Biochemist: The target is a Bet v I/Major latex protein domain-containing protein from Vigna: MGIVTTEREQVCAVAPARLFKAMAFDFGNVLPKAIPNLVKSAEIIGDGGPGSIKRIVLANGYVNQKVDVVDEENYVYHYTVDEGSVISETLEKVCYEYKLEANPKGGCMIKCTIKYYTKGDAELTDEFLKVNNEISAGFTKAVEDYLLANPDYN

The starting minibinder is: GIEVLEEKLKEILSIRDSKTMKEALEELKRIAEEKGFVKAKRIIEKLLEFFRENEIEEGFYLLYFAMAYNNIRAAIRRDDEELRRR

Predicted complex (target, then binder):
């Protein structure tokens, strides 16, 4: 079993408290509205803290995100995907580690580390890792766009 | 053998146009069939059928392909192992 790690940084125009609320606490309300053609529904099973499961129903398939860390004071949010469409003969689980940092000029910086836990001697191509980073960044961008378009968001 | 299939599979990760991606997947399927890679062909065929049966926003074809990518790659390797044992 091996671990492959990628890191990305992404500028966001939304203040970190607002973005963190949408990502970590209000995921079920926001995501289906931000990406209605992909996400059919999303719900939180549990109290929203570590051990809770965020179930995202897609047009074809689902993703269960198991919450690992929720640190509102430092804007740290970690979750693990170990079942659903991404889990295969090559991947045991994928861990997403987010940290939001306030930008002195407004908005925030999104820092995301993705850790891929591979099965056996499986290898992940650089091309796949790049594409998955793009997809992950697209999800957070969609949430940002939704929040910018909805200043009254609750 | 396996080199052509793996290279063409990897090339699809660079395609952003859904029509071009579907054409590349059809080509990959035909090569897999020609070479007797039955498991790989089956997975590619199911993905193409999913694309035909569903209205998918242009920006999300890559998401669905990326979700299938490692399964297709694993199937190519399994098919190769079985063919080499014969």
């Amino acid at each position: 079993m091996g671990i492959v790690t990628t890191e990305r940084e992404q500028v966001c125009a939304v203040a970190p408290a607002r973005l963190f609320k949408a990502m970590a606490f209000d995921f079920g309300n926001v995501l289906p509205k931000a990406i209605p053609n992909l996400v059919k529904s999303a719900e939180i099973i549990g109290d929203g803290g570590p051990g809770s499961i965020k179930r995202i129903v897609l047009a074809n398939g689902y993703v269960n995100q198991k919450v690992d860390v929720v640190d509102e004071e430092n804007y740290v949010y970690h979750y693990t995907v170990d079942e659903g469409s991404v889990i295969s003969e090559t991947l045991e689980k994928v861990c997403y580690e987010y940290k939001l940092e306030a930008n002195p000029k407004g908005g925030c910086m999104i820092k995301c580390t993705i850790k891929y836990y591979t099965k056996g001697d499986a290898e992940l191509t650089d091309e796949f890792l790049k594409v998955n980073n793009e997809i992950s960044a697209g999800f957070t961008k969609a949430v940002e766009d939704y929040l910018l378009a909805n200043p009254d968001y609750n | 053998g396996i080199e052509v299939l793996e290279e063409k599979l990897k090339e699809i990760l660079s395609i952003r146009d859904s029509k071009t991606m579907k054409e590349a997947l059809e080509e990959l399927k035909r090569i897999a069939e020609e070479k007797g890679f039955v498991k790989a062909k089956r997975i590619i065929e199911k993905l193409l059928e999913f694309f035909r049966e569903n209205e998918i926003e242009e920006g999300f074809y890559l998401l669905y392909f990326a979700m299938a990518y490692n399964n297709i790659r694993a199937a190519i390797r399994r098919d190769d192992e079985e063919l080499r044992r014969r």

Where does it sit?

Structural biologist: Mainly its fourth helix lies against a hydrophobic patch formed by the target's helical F128, V131 and I135 and loop residues I35 and L38. Around that patch are the target's polar N37, N60, S85, T90, T125 and E134. All the structures and binding changes here are computed by a model, not measured.

Biochemist: Does E57D+F60Y+Y69D in the binder help or hurt?

Structural biologist: It is predicted to hurt. In the starting design, E57 hydrogen-bonds to target N37, F60 rests on target I35 and L38, and Y69 touches target T125 and F128. The variant has no reliable placement, so I can't tell which mutation matters.

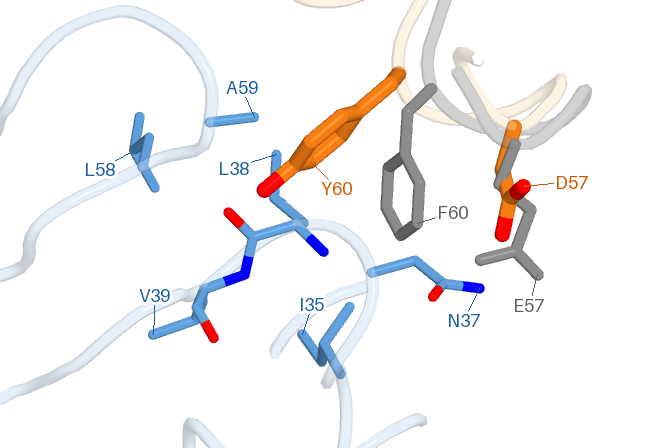
F60Y and E57D, overlaid on the parent's pose near target I35, N37 and L38, with old side chains gray, new ones orange and target residues blue. Here and below, any dashes link polar atoms that lie close in one sampled model; some don't hold up in repeat predictions, and the text doesn't count them.

Biochemist: Does E57S+R78E bind more strongly than the parent, our best design so far?

Structural biologist: No, predicted binding weakens, again without a dependable pose. Serine may be too short to reach target N37. Binder R78, on helix 4, only grazes target E89 in the parent.

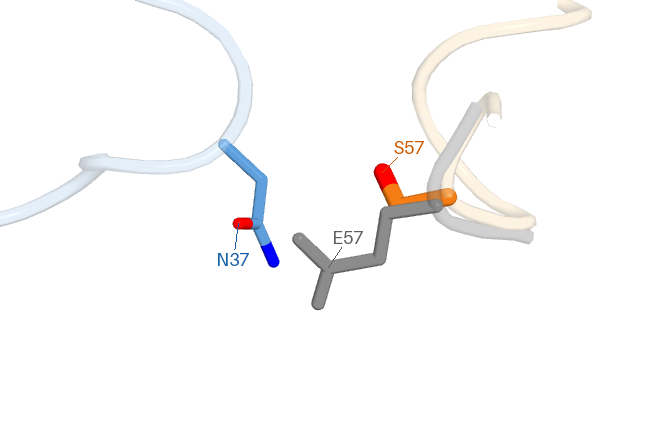
E57S, overlaid on the parent's pose beside target N37.

Biochemist: How does I43K affect affinity?

Structural biologist: Predicted affinity rises sharply, and this becomes the parent. Neither side chain at this helix 3 position keeps contact with the target. Binder R73 gains packing against target T125, but the contacts don't really explain so large a gain.

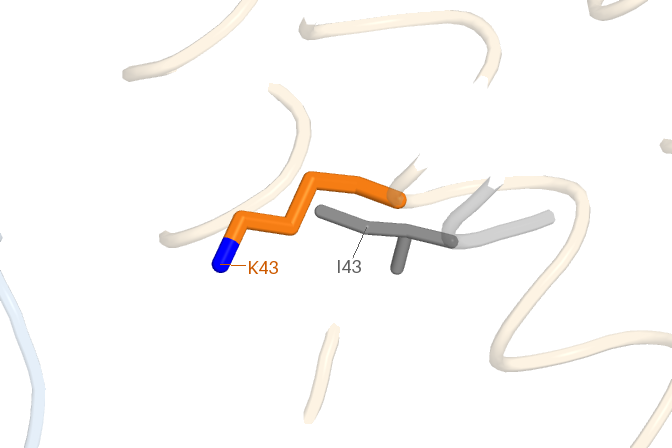
I43K, with no target residue near enough to draw.

Biochemist: Does L62K+L63F+A66V help or hurt?

Structural biologist: It hurts in the model. On helix 4, K62 still touches target V131, F63 adds target L58 to leucine's contacts, and V66 presses on target F128, V131 and I135, which alanine only brushes. Yet binder R16 loses its salt bridge to target E134, and binder Y64 leaves target N60. Added bulk, or a charge beside the hydrophobic patch, may disturb the fit.

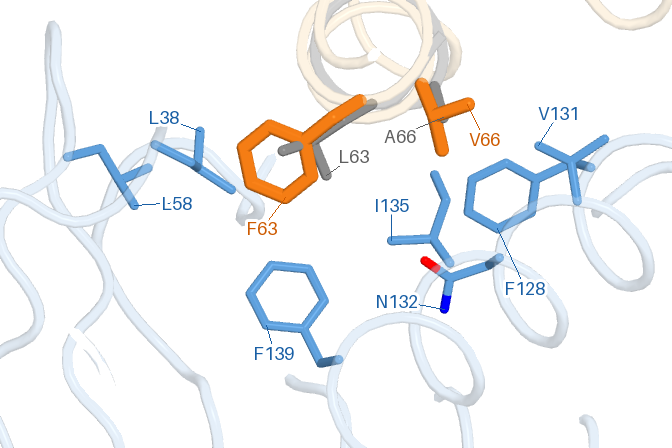
L63F and A66V among target L38, L58, F128, V131, I135 and F139.

Biochemist: Does E57H+L63F+N70W strengthen binding?

Structural biologist: No, predicted binding is far weaker, and the placement is uncertain. The mutations replace the glutamate that bonds to target N37 and put a large ring where binder N70 fits against target T90 and F128. Crowding there is plausible but unproven.

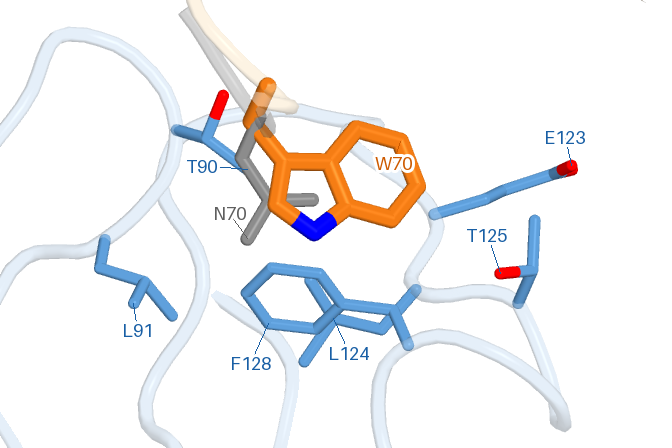
N70W near target T90, L124 and F128.

Biochemist: What does L63F+R86Q do to affinity?

Structural biologist: Computed affinity increases, and both mutations carry forward. Binder F63 keeps leucine's contacts with target L38, I135 and F139 and also reaches target L58. Binder position 86, in a loop, has no lasting contact either way. Better filling of the hydrophobic pocket is the likelier cause, though it isn't isolated.

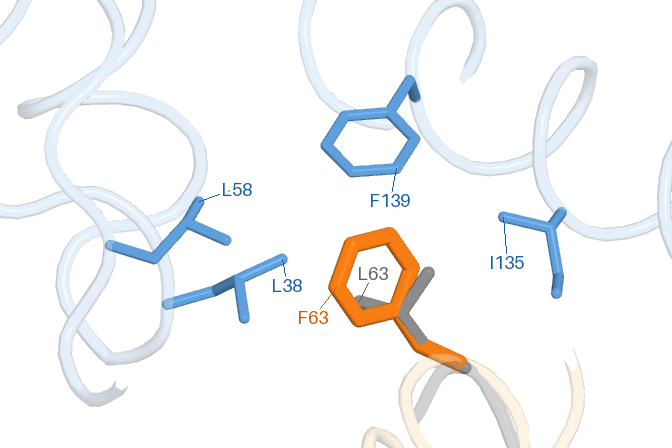
L63F among target L38, L58, I135 and F139.

Biochemist: Does K43H+F60Q+N70D help or hurt?

Structural biologist: It hurts badly, by prediction. Binder position 43 still makes no contact, and Q60 loses the ring's packing on target I35. D70 gains a hydrogen bond to the backbone of target E89, but binder Y69 and N71 lose theirs to target T125 and S88. The new bond apparently can't offset the other changes.

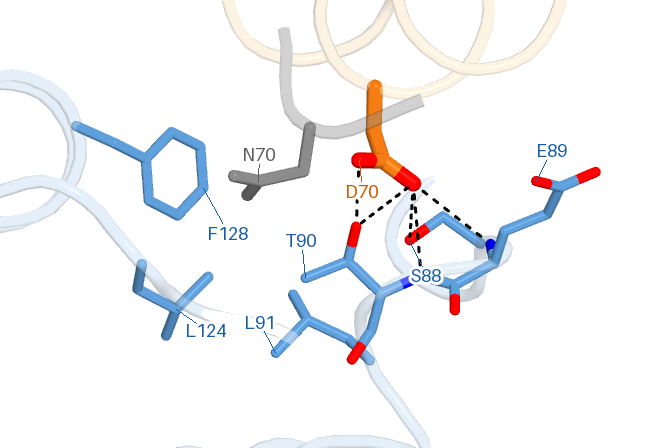
N70D beside target S88, E89 and T90.

Biochemist: Is binding stronger with E55K+M67F?

Structural biologist: No, it is predicted to weaken. Binder loop position 55 stays clear of the target. F67 packs against target V86, which methionine only skims, while binder K10 loses target T125. The rigid ring may nudge the binder out of position.

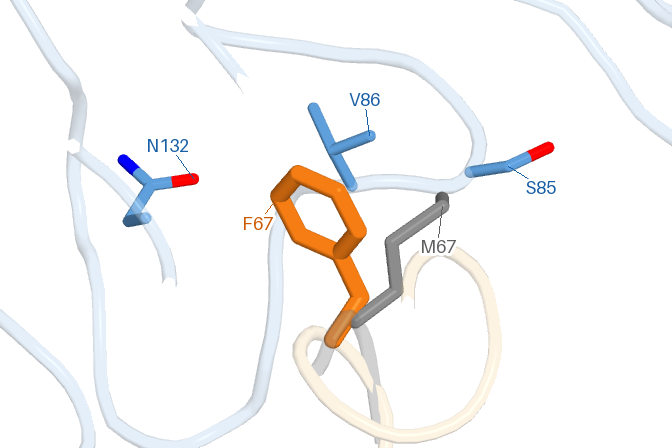
M67F near target S85 and V86.

Biochemist: What is the effect of K10Q+L62R+Y69L?

Structural biologist: Predicted affinity falls steeply, and no pose is trustworthy. In the parent, binder K10 and Y69 both meet target T125, and L62 covers target V131. Leucine can't supply tyrosine's hydrogen bond, and arginine brings charge to a nonpolar surface, so either could contribute.

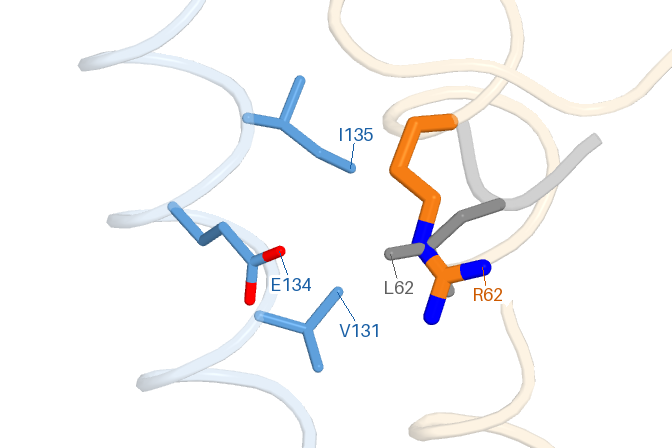
L62R, overlaid on the parent's pose near target V131, E134 and I135.

Biochemist: Does N54E+F60D help or hurt?

Structural biologist: The model says it hurts. Binder N54 hydrogen-bonds from its loop to target N60, whereas E54 makes no stable contact. Binder D60 loses target I35, and binder E57 loses its bond to target N37. A small carboxylate seems a poor cover for this greasy loop.

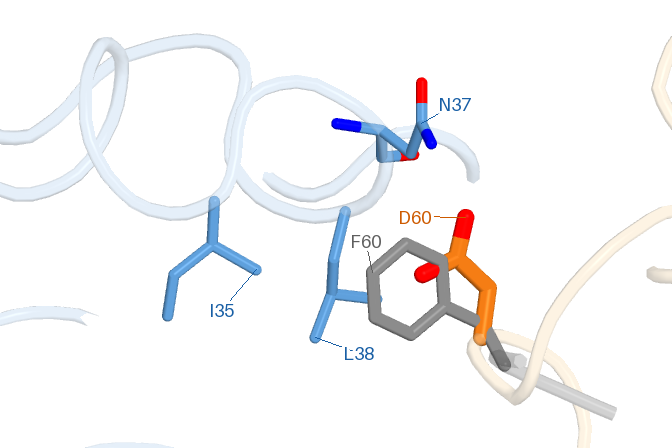
F60D beside target I35, N37 and L38.

Biochemist: Does F50L+R78A outperform the parent?

Structural biologist: No, modelled binding weakens. L50, on helix 3, still rests against target N60, but A78 gives up the salt bridge that this parent's R78 makes with target E89. Binder K10 and N71 also lose their contacts with target T125 and S88. Either mutation could be responsible.

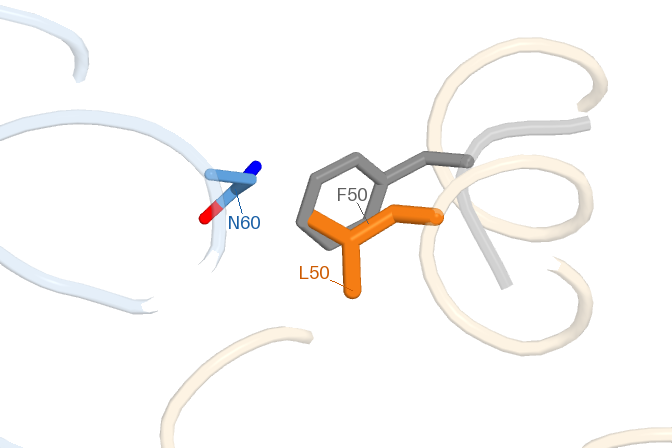
F50L beside target N60.

Biochemist: How does affinity respond to R16K+Y64L+Y69W?

Structural biologist: Predicted affinity drops sharply, with no reliable pose. The parent's R16 pairs with target E134, and its two tyrosines combine packing with hydrogen bonds, Y64 to target N60 and Y69 to target T125. Both hydroxyls disappear, which may matter more than keeping hydrophobic side chains.

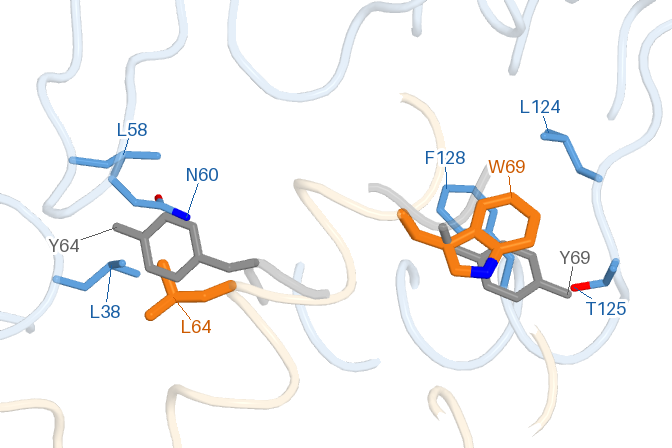
Y64L and Y69W near target L38, N60, T125 and F128.

Biochemist: Does K46R+N54D+F60N help or hurt?

Structural biologist: It is expected to hurt. Binder position 46 stays off the interface, D54 loses target N60, and the asparagine at binder position 60 holds only target L38. Binder E57's bond to target N37 gives way to one from the binder's E58 backbone. The lost packing may outweigh such replacements.

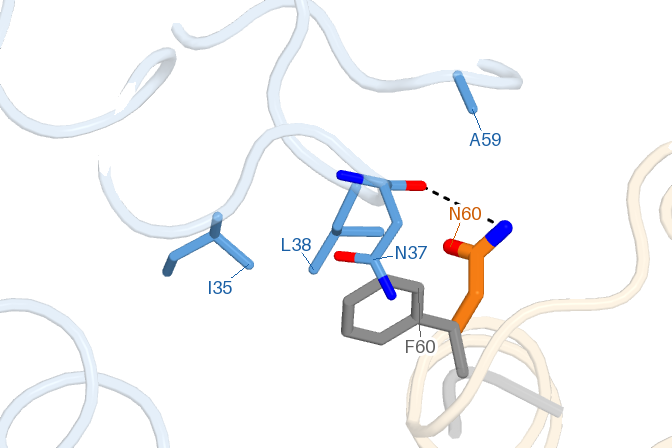
F60N near target I35, N37 and L38.

Biochemist: Does F60M+A66K give tighter binding?

Structural biologist: No, predicted binding is much weaker, and the binder shifts. M60 only brushes target I35. K66 forms a salt bridge with target E134, but binder R16 loses its own, and binder L13 comes off target F128. A long lysine in alanine's tight space may push the helix aside.

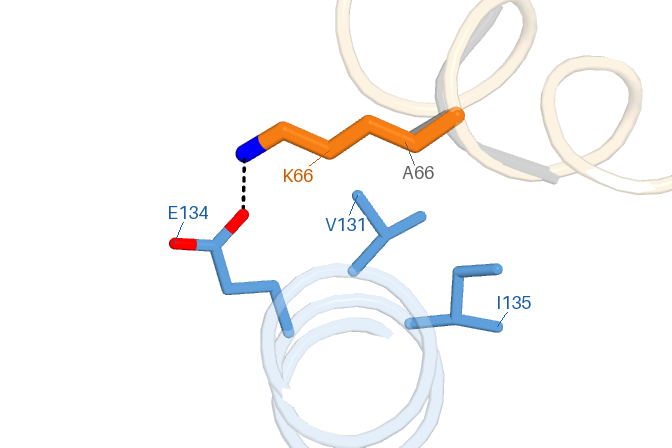
A66K near target V131, E134 and I135, with the parent overlaid on the new pose.

Biochemist: What happens to affinity with E55T+I56Y+N71L?

Structural biologist: It decreases greatly in the prediction, and the placement is unresolved. The parent's loop residues 55 and 56 have little contact, but its N71 hydrogen-bonds to target S88 and the backbone of target S85. Leucine's side chain can do neither, making it a natural suspect.

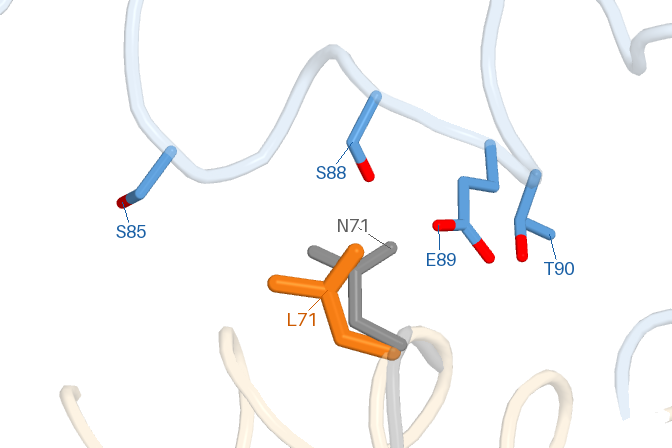
N71L, overlaid on the parent's pose near target S85 and S88.

Biochemist: Does F60Y+R78E+D80E help or hurt?

Structural biologist: It helps in the model, and all three enter the parent. Binder Y60 keeps the ring contacts with target I35, N37 and L38, and binder F50 gains target A59. E80 makes no steady contact, while E78 trades a salt bridge for a like charge near target E89. The contacts don't clearly explain the gain. F60Y and R78E each appear in an earlier weaker variant, so their company evidently matters.

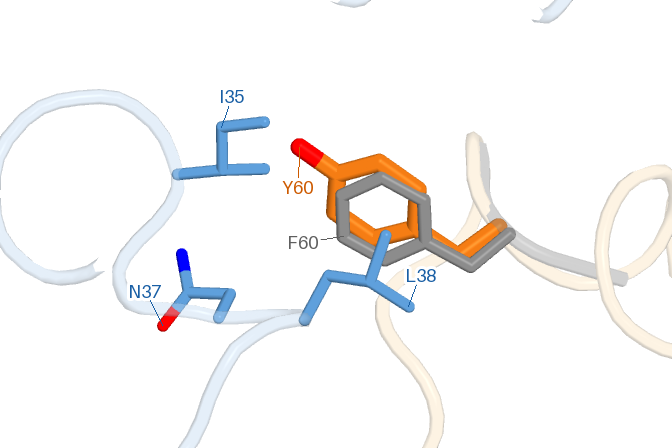
F60Y against target I35, N37 and L38.

Biochemist: Is Y60D+N71D a stronger binder?

Structural biologist: No, computed binding weakens. Binder D60 retains only target L38. D71 touches target S88 but loses both of asparagine's hydrogen bonds, perhaps because aspartate is similar in shape but lacks the amide donor.

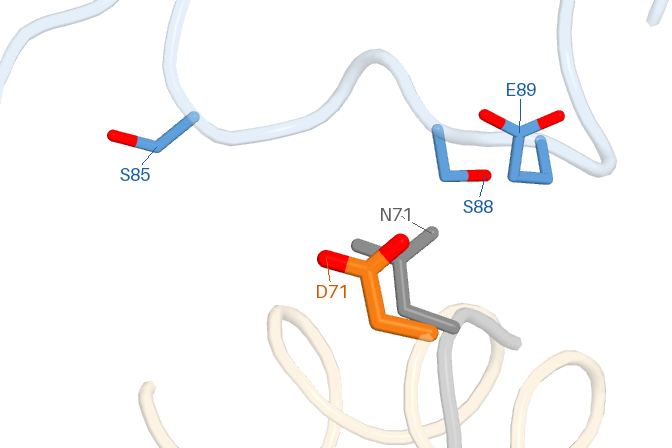
N71D near target S85, S88 and E89.

Biochemist: How does L9D+N71D+E78R change affinity?

Structural biologist: Predicted affinity falls a long way. D71 loses its hold on the target's S85–S88 loop, and the restored R78 forms no salt bridge with target E89. Binder N70 also loses its backbone bond to target T90. Binder position 9 has no steady target contact, though aspartate there might destabilize helix 1.

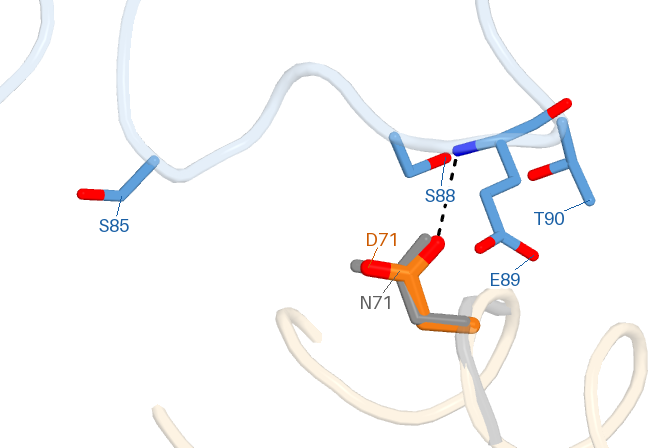
N71D beside target S85, S88, E89 and T90.

Biochemist: Which design comes out best overall?

Structural biologist: The one carrying I43K+F60Y+L63F+R78E+D80E+R86Q. It is predicted to bind far better than the start, with a confidently modelled interface: GIEVLEEKLKEILSIRDSKTMKEALEELKRIAEEKGFVKAKRKIEKLLEFFRENEIEEGYYLFYFAMAYNNIRAAIREDEEELRRQ

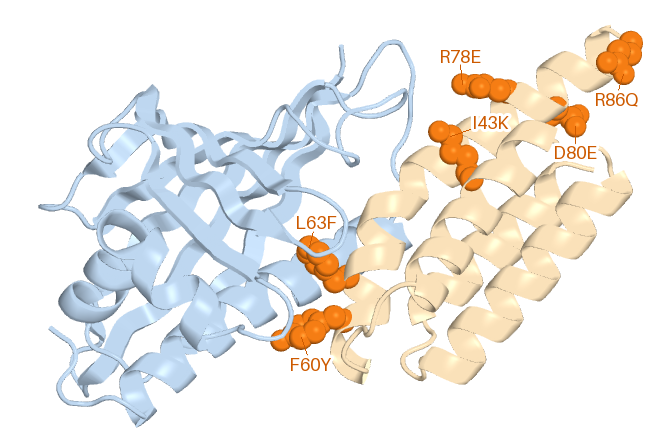
The final complex, with the target pale blue, the binder pale orange and side chains that differ from the start as orange spheres.

Biochemist: So what does this target want from a binder?

Structural biologist: The predictions favor a hydrophobic face on helix 4. That means phenylalanine at binder position 63, reaching target L38, L58, I135 and F139, and an aromatic ring at 60, covering target I35 and L38. Binder L13 and L62 cover target V131, with a small alanine at 66.

Around that core, they favor keeping the binder's polar partners: R16 for target E134, E57 for target N37, Y64 for target A59 and N60, Y69 for target T125, N70 for target T90, and N71 for target S85 and S88. Away from the interface, they prefer lysine to isoleucine at binder position 43, the only mutation tested alone.

The rest is inferred from combinations, but the predictions argue against nonaromatic residues at binder position 60, positive charge at 62, bulk at 66, acids at 54, and replacing E57, Y69 or N71. They also give no reason to insist on a salt bridge to target E89, or to add a new contact at the expense of established ones.